# A Minibinder's Interface with a Helix-Turn-Helix Regulator

The starting design is a three-helix minibinder of 63 residues that lies against a largely nonpolar, helical surface of its target, a helix-turn-helix transcriptional regulator. All structures and all effects on binding described here are computed rather than measured.

Target sequence: MDAAVRAIALDRRRDILSLVATQELSAGAIAAHFDVTRPAISQHLSVLKDAGLVAERREGTRRLYSARPQGLAQLRAFLETFWDARLRRLQRAAEASERSTRHAIRRNRCRRPRDQDQRKT

Starting binder: DDDDDELIKLAKKLKKIFKKVSKKKGLDISEELADVTVWLLKFFAKKDPEFVKKFAKKFEKAA

This is the structural model for those sequences.
Amino acid sequence: MDAAVRAIALDRRRDILSLVATQELSAGAIAAHFDVTRPAISQHLSVLKDAGLVAERREGTRRLYSARPQGLAQLRAFLETFWDARLRRLQRAAEASERSTRHAIRRNRCRRPRDQDQRKT
Amino acid sequence: DDDDDELIKLAKKLKKIFKKVSKKKGLDISEELADVTVWLLKFFAKKDPEFVKKFAKKFEKAA
């Protein structure tokens, strides 16, 4: 599992990423938003930063956090590559099941079969 | 909002596909991974709706 995906397996880190995706905030402001301690938020930010999902920028005496565009691109790439592999496995499994059981087209009950999209086959 | 309704439909479809894949092939797709996937789709729907539409189309074709 990708480090970025693991970092957002916890609900709180997903909430933090959503918050800083649209704005730049200090750890204190994030902590106040969620009504939790600053050390707890700093730990989550450290995990998100190490995973490449948030960036830290200094502004005077404060540190501000925002979502990194490259981190968001990693999460998008995960959706594309991980699920492409799984969907191909599902397709192969469905084809094998049809050869052995002849009744495997149940999931197309409310939609017309894909045959309508295949004009010559 | 209509976008939220589309995401709820997608989440239901994803959960059905996860169950079918796990049951048929013994692929162990964790609930964490399913939750992360649904969350990511909701997250990107606001930032890049075209990506989410393309992704949902892949699921409909596979299902």

The binder's second helix runs across target Ile8, Leu72, Leu75, Phe78 and Leu79, while residues from all three helices gather around target Trp83. Salt bridges reach target Arg76 and Asp84. Each candidate makes one or more replacements in the baseline, the best binder so far, and is compared with it.

## The helical face and its margins

The first candidate, L40M, alters a leucine that packs against target Ile8, Leu75, Phe78 and Leu79. It is predicted to match the baseline, which stays in place. Methionine keeps the same partners, suggesting that either flexible or branched hydrophobic side chains of this size can serve.

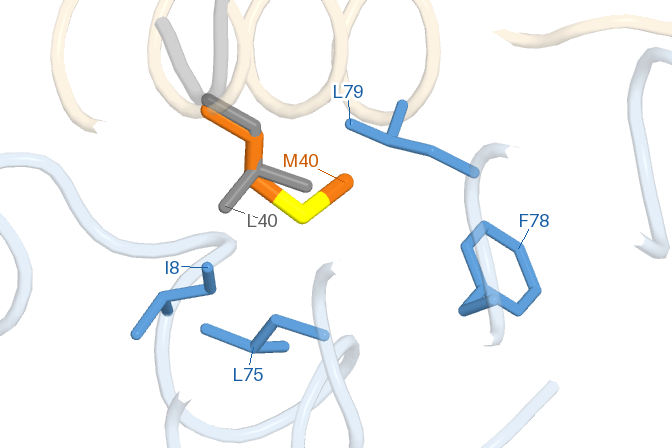
L40M beside target Ile8, Leu75, Phe78 and Leu79, with the old side chain gray, the new one orange and target residues blue. The close-ups each come from a single predicted structure, whose polar contacts are dashed; the description keeps to bonds found in a majority of the models.

A63Q changes the binder's last residue, which has no stable contact with the target. With this replacement, binding is expected to stay about the same. Glutamine finds no lasting partner either, and although binder Ile29 loses target Trp83 and binder Lys58 loses its salt bridge to target Asp84, neither loss has an evident cost.

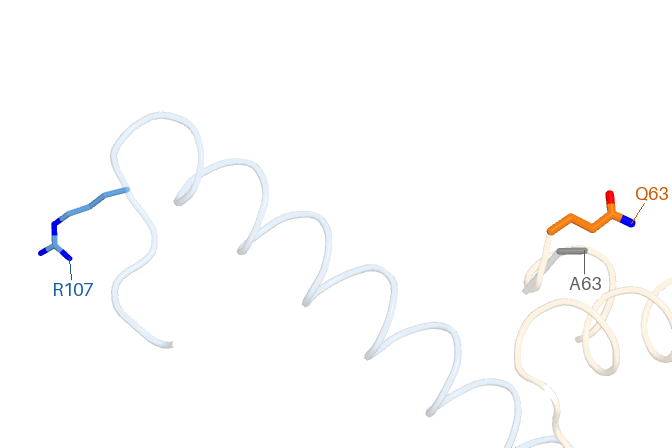
A63Q with target Arg107.

K20E reverses the charge of a first-helix lysine that also lacks a steady partner. In the calculation it neither helps nor hurts binding. Glutamate likewise stays clear of the target, which probably explains the indifference.

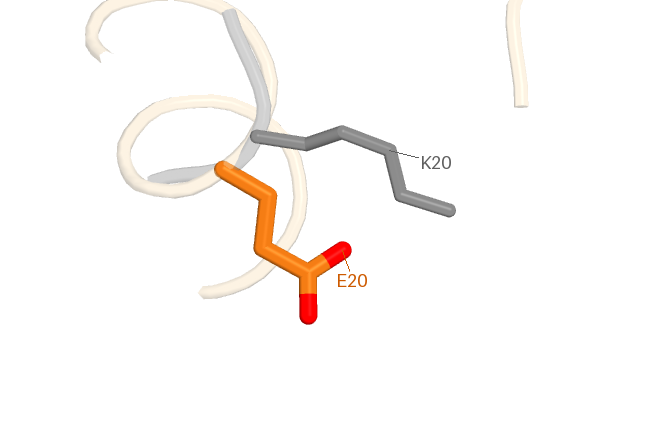
K20E, with the old binder laid onto the new pose and no target residue near enough to draw.

K20E+L41Y pairs that reversal with a change to binder Leu41, which only grazes target Leu79. Contact with the target is predicted to weaken, and no reliable binding arrangement emerges. Since K20E alone is neutral, suspicion falls on the tyrosine, whose bulk may disturb the packing of the binder's helices.

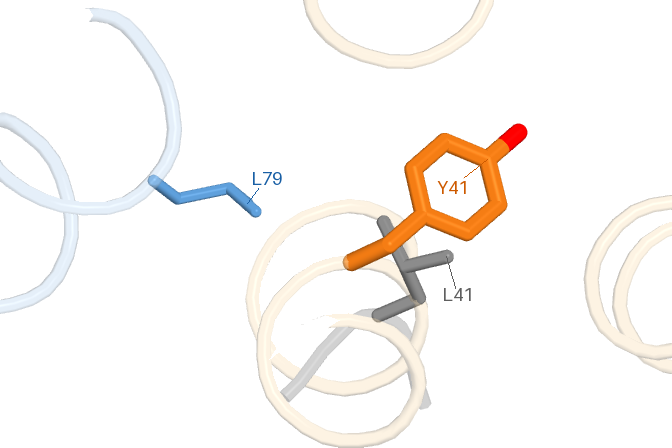
L41Y with target Leu79.

T37W+D48Q replaces a threonine that rests on target Leu79 and Trp83 and hydrogen-bonds to the latter, along with the aspartate paired with target Arg76. This candidate is predicted to underperform the baseline and cannot be placed with confidence. Crowding at position 37 and lost charge at position 48 are both plausible causes.

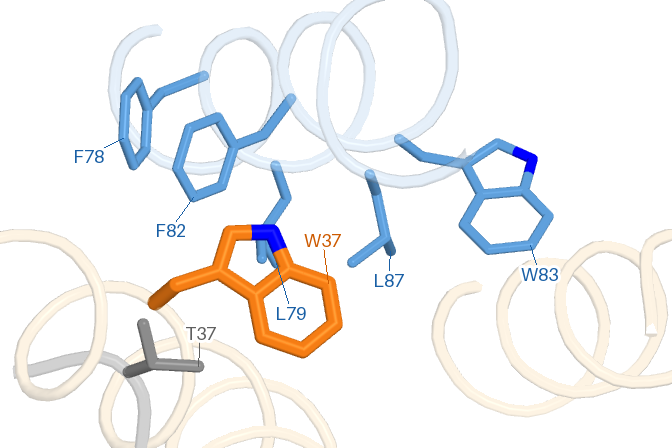
T37W among target Phe78, Leu79, Phe82, Trp83 and Leu87.

## The first helix, loop and central contacts

F18W enlarges a binder ring that lies against target Trp83. Modelled binding stays about the same. Tryptophan keeps that contact and binder Ile29 gains target Arg86, but the extra aromatic surface apparently offers no advantage.

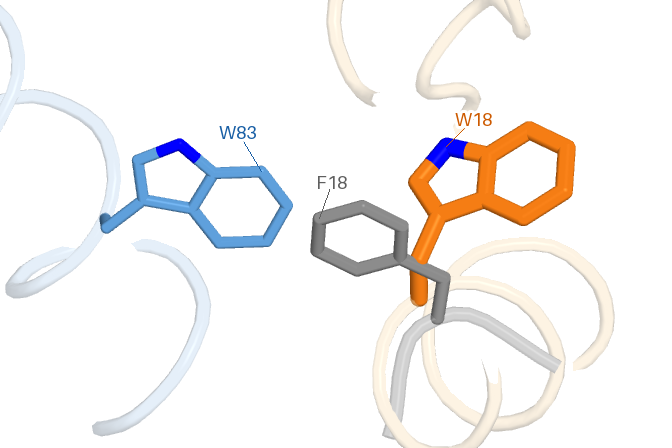
F18W beside target Trp83.

L27A shortens a loop leucine that leans on target Arg86 and Arg89. The computed effect is neither a gain nor a loss. Alanine makes no persistent contact, so this peripheral packing seems dispensable.

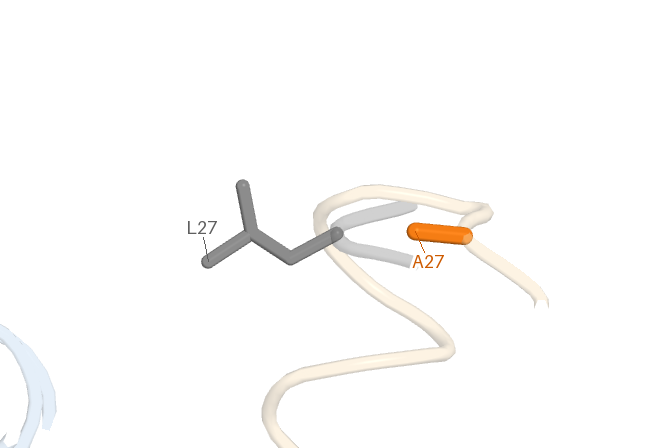
L27A, with the old binder laid onto the new pose and no target residue within drawing range.

F44V removes a ring nestled among target Leu72, Leu75, Arg76 and Leu79. The interaction is expected to weaken, and the binder's position becomes uncertain. Valine is probably too short to fill the space between these side chains.

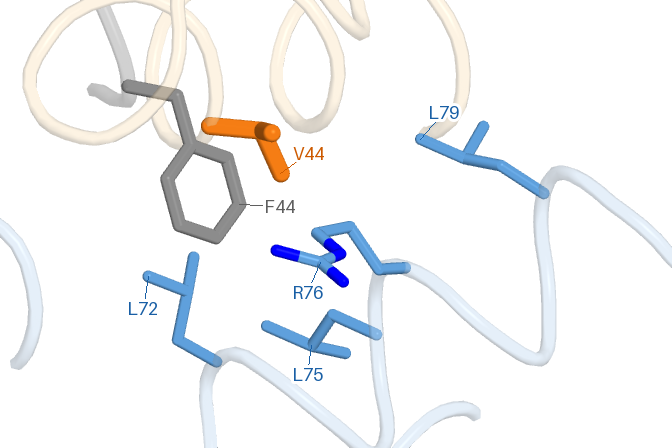
F44V among target Leu72, Leu75, Arg76 and Leu79.

T37W+K58Y again replaces the threonine on target Leu79 and Trp83, now together with the lysine paired with target Asp84. The candidate falls below the baseline in predicted binding, with no dependable placement. Tryptophan at position 37 is common to both weakened pairs that contain it, making it the likelier cause, although it is never tested alone.

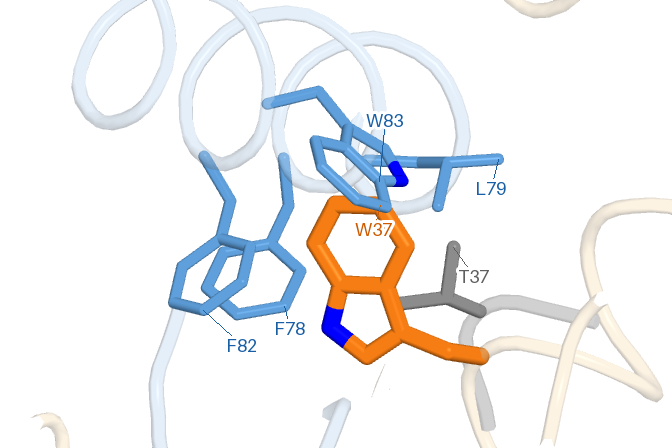
T37W beside target Phe78, Leu79, Phe82 and Trp83.

## The loop and the start of the second helix

I29V+L33M changes an isoleucine touching target Trp83 and a leucine touching target Phe78 and Phe82. Binding is predicted to improve, and the pair becomes the baseline. Binder Val29 now meets target Phe82, Trp83 and Arg86, binder Met33 extends its reach to target Val5, and the backbone of binder Leu27 hydrogen-bonds to target Arg86. A smaller loop residue beside a longer, flexible one may let this region settle closer, though their contributions cannot be separated.

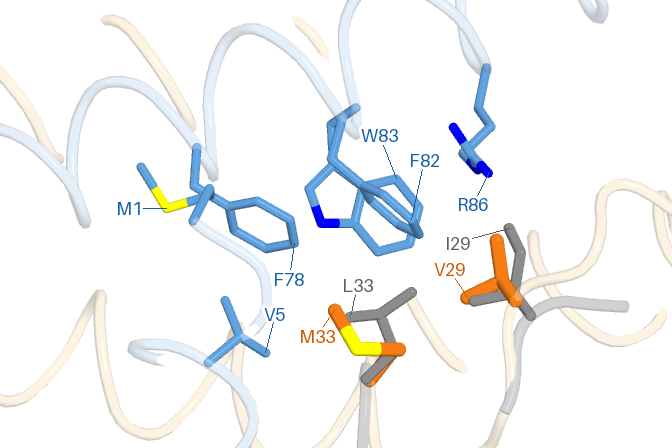
I29V+L33M with target Met1, Val5, Phe78, Phe82, Trp83 and Arg86.

D28P replaces a loop aspartate that brushes target Phe82 and Arg86. It neither helps nor hurts computed binding and is not retained. Proline just brushes the arginine, which loses its hydrogen bond to binder Leu27 but gains packing from binder Val21, perhaps an even exchange.

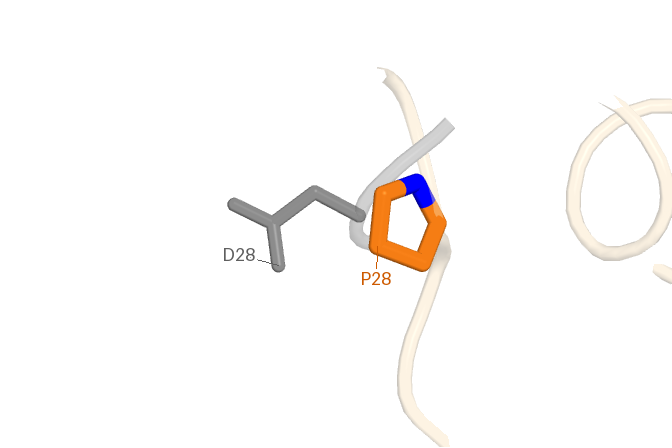
D28P, with no target residue close enough to draw.

V36H puts a polar ring in place of a valine packed against target Ile8. The interaction is expected to strengthen, and this replacement joins the baseline. Histidine touches target Ala9 and hydrogen-bonds to target Arg14, while binder Met33 loses target Val5. Greater reach toward the target's first helix may account for the gain.

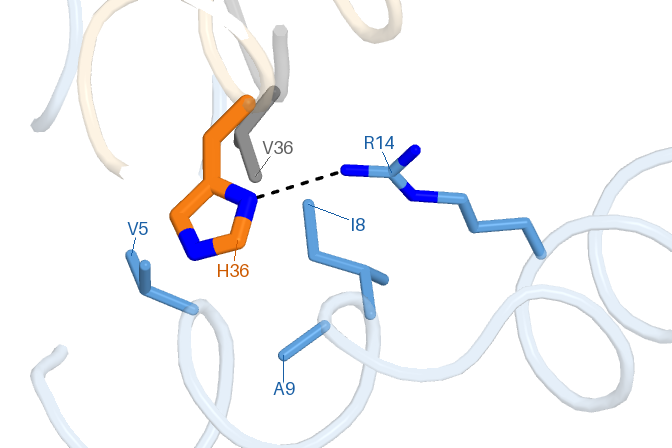
V36H near target Val5, Ile8, Ala9 and Arg14.

H36F+F44E exchanges that histidine, with its contacts to target Ala9 and Arg14, and the phenylalanine lying on target Leu72, Leu75 and Arg76. The pair is predicted to bind less well than the baseline. Binder Phe36 packs against target Val5, Ile8, Leu75, Phe78 and Leu79, binder Glu44 forms a salt bridge with target Arg76, and binder Leu40 loses target Ile8 and Leu75. Given F44V, the salt bridge may be a poor substitute for the ring, but either replacement could contribute.

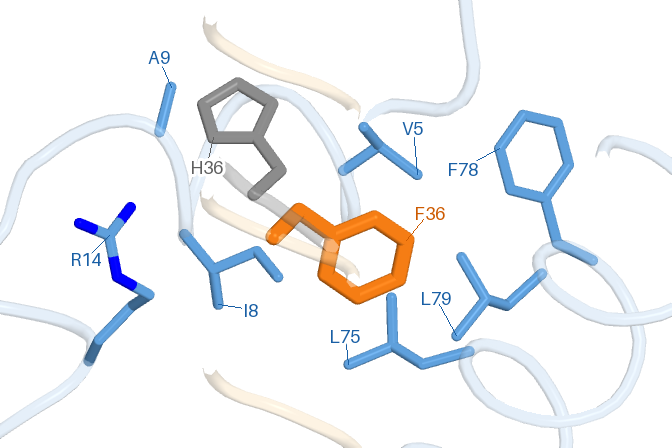
H36F with target Val5, Ile8, Ala9, Arg14, Leu75, Phe78 and Leu79.

## Around the target's tryptophan and arginines

F18I substitutes a branched aliphatic side chain for the ring against target Trp83. Predicted binding improves, and the replacement is carried forward. Isoleucine has the same partner, so the contacts do not explain the gain; a snugger fit is one possibility.

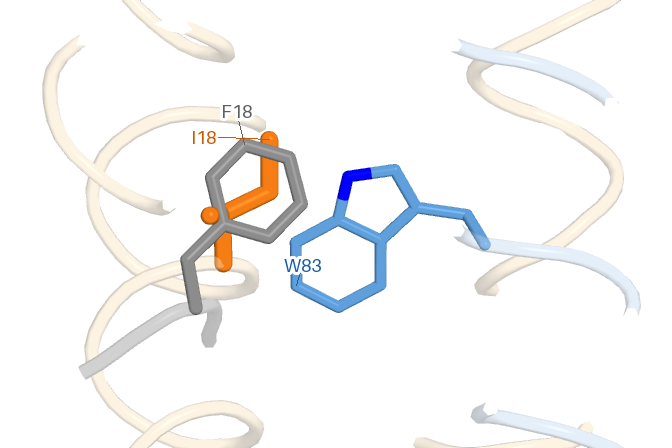
F18I beside target Trp83.

I18Q makes this neighbor of target Trp83 polar. It severely hurts computed binding. Glutamine holds no steady contact, and the first helix appears to shift: binder Leu14, Ile17 and Lys20 meet target Trp83, Leu87 and Leu90, respectively, while binder Leu27 leaves target Arg86. Position 18 seems to need a hydrophobic side chain to keep the helix seated.

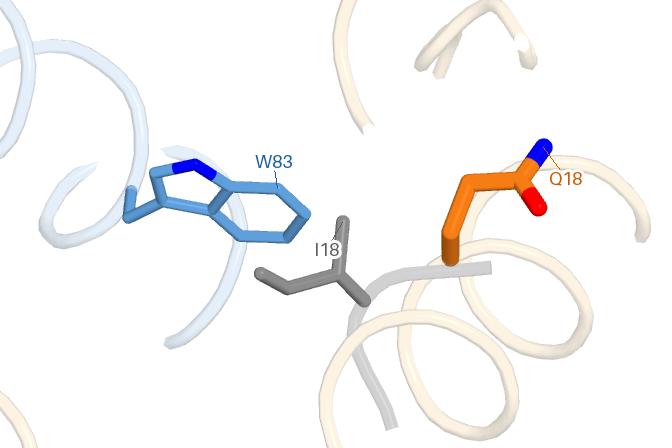
I18Q near target Trp83, with the old binder laid onto the new pose.

H36I replaces a histidine that, in the current baseline, touches target Val5, Ile8 and Ala9 and hydrogen-bonds to target Arg14. Binding is expected to persist essentially unchanged, and histidine stays. Isoleucine keeps target Val5 and Ala9 but lacks the hydrogen bond, and binder Asp35 loses its salt bridge to the same arginine. These polar links therefore seem optional, and extending beyond valine may matter more.

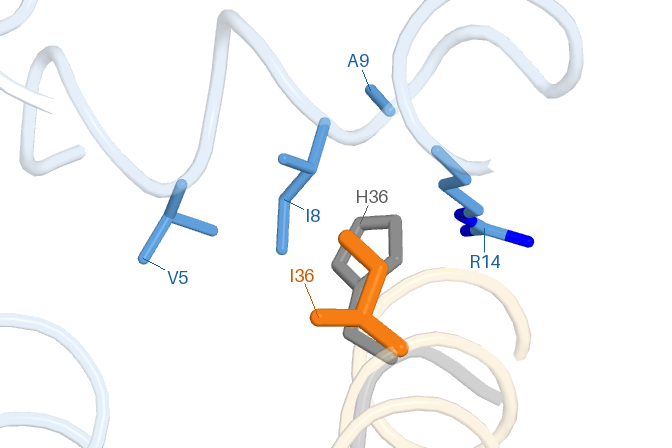
H36I near target Val5, Ile8, Ala9 and Arg14.

F59L trims a third-helix ring that spans target Trp83 and Leu87. The candidate matches the baseline in predicted binding and is set aside. Leucine retains only the tryptophan, and binder Val29 and Lys58 also lose some packing, suggesting that nonpolar cover for target Trp83 suffices here.

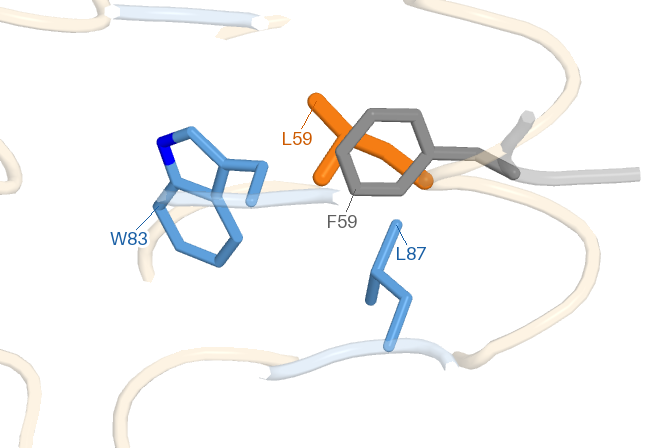
F59L with target Trp83 and Leu87.

D48L removes the binder charge paired with target Arg76. Binding is predicted to weaken. Leucine still touches the arginine but cannot form a salt bridge, and binder Lys47, Lys54 and Lys58 lose contacts with target Ala21, Glu80 and Asp84, respectively. The ion pair probably helps anchor this end of the interface, a reading consistent with T37W+D48Q.

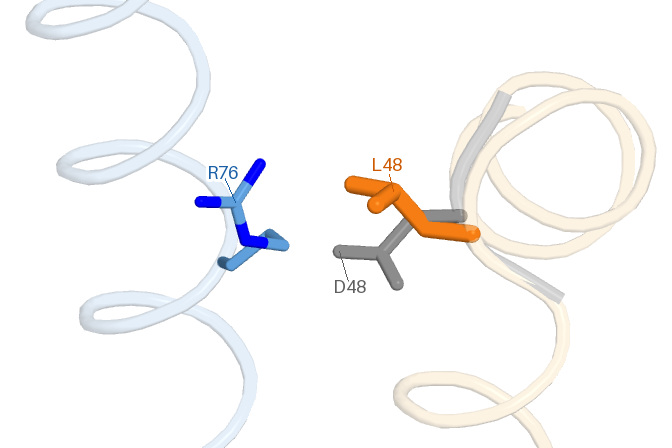
D48L beside target Arg76.

## The interface as a whole

The best design carries F18I+I29V+L33M+V36H. It is predicted to bind far better than the starting design, with a confidently modelled interface.

Final binder: DDDDDELIKLAKKLKKIIKKVSKKKGLDVSEEMADHTVWLLKFFAKKDPEFVKKFAKKFEKAA

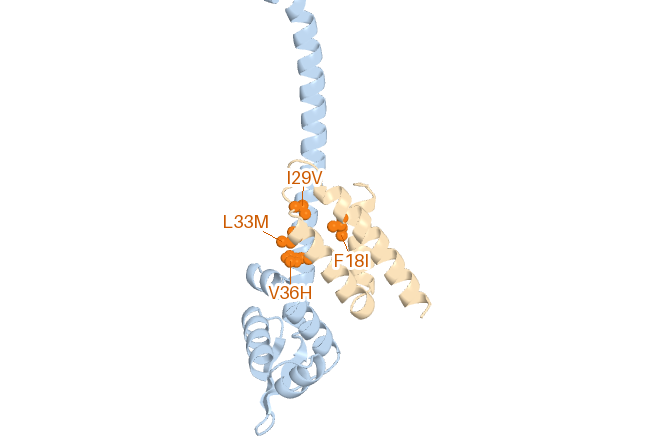
The final complex, with the target pale blue, the binder pale orange and side chains that differ from the start as orange spheres.

The predictions favor a hydrophobic center bordered by complementary charges. Around target Trp83, binder position 18 needs a nonpolar side chain, with isoleucine the best tried, supported by Thr37, Phe55 and either phenylalanine or leucine at 59. Binder Val29 and Met33 are favored as a pair beside target Phe82. Along the second helix, histidine or isoleucine suits position 36 and leucine or methionine suits 40, while binder Trp39, Phe43 and Phe44 cover the surface from target Ile8 to Leu72. Binder Asp48 supplies the negative charge opposite target Arg76.

The same predictions argue against a polar residue at 18, a small one at 44 and loss of the charge at 48. Less directly, they discourage bulky rings at 37 and 41 and an acid at 44. Binder positions 20, 27, 28 and 63 tolerate the replacements tried without any predicted benefit.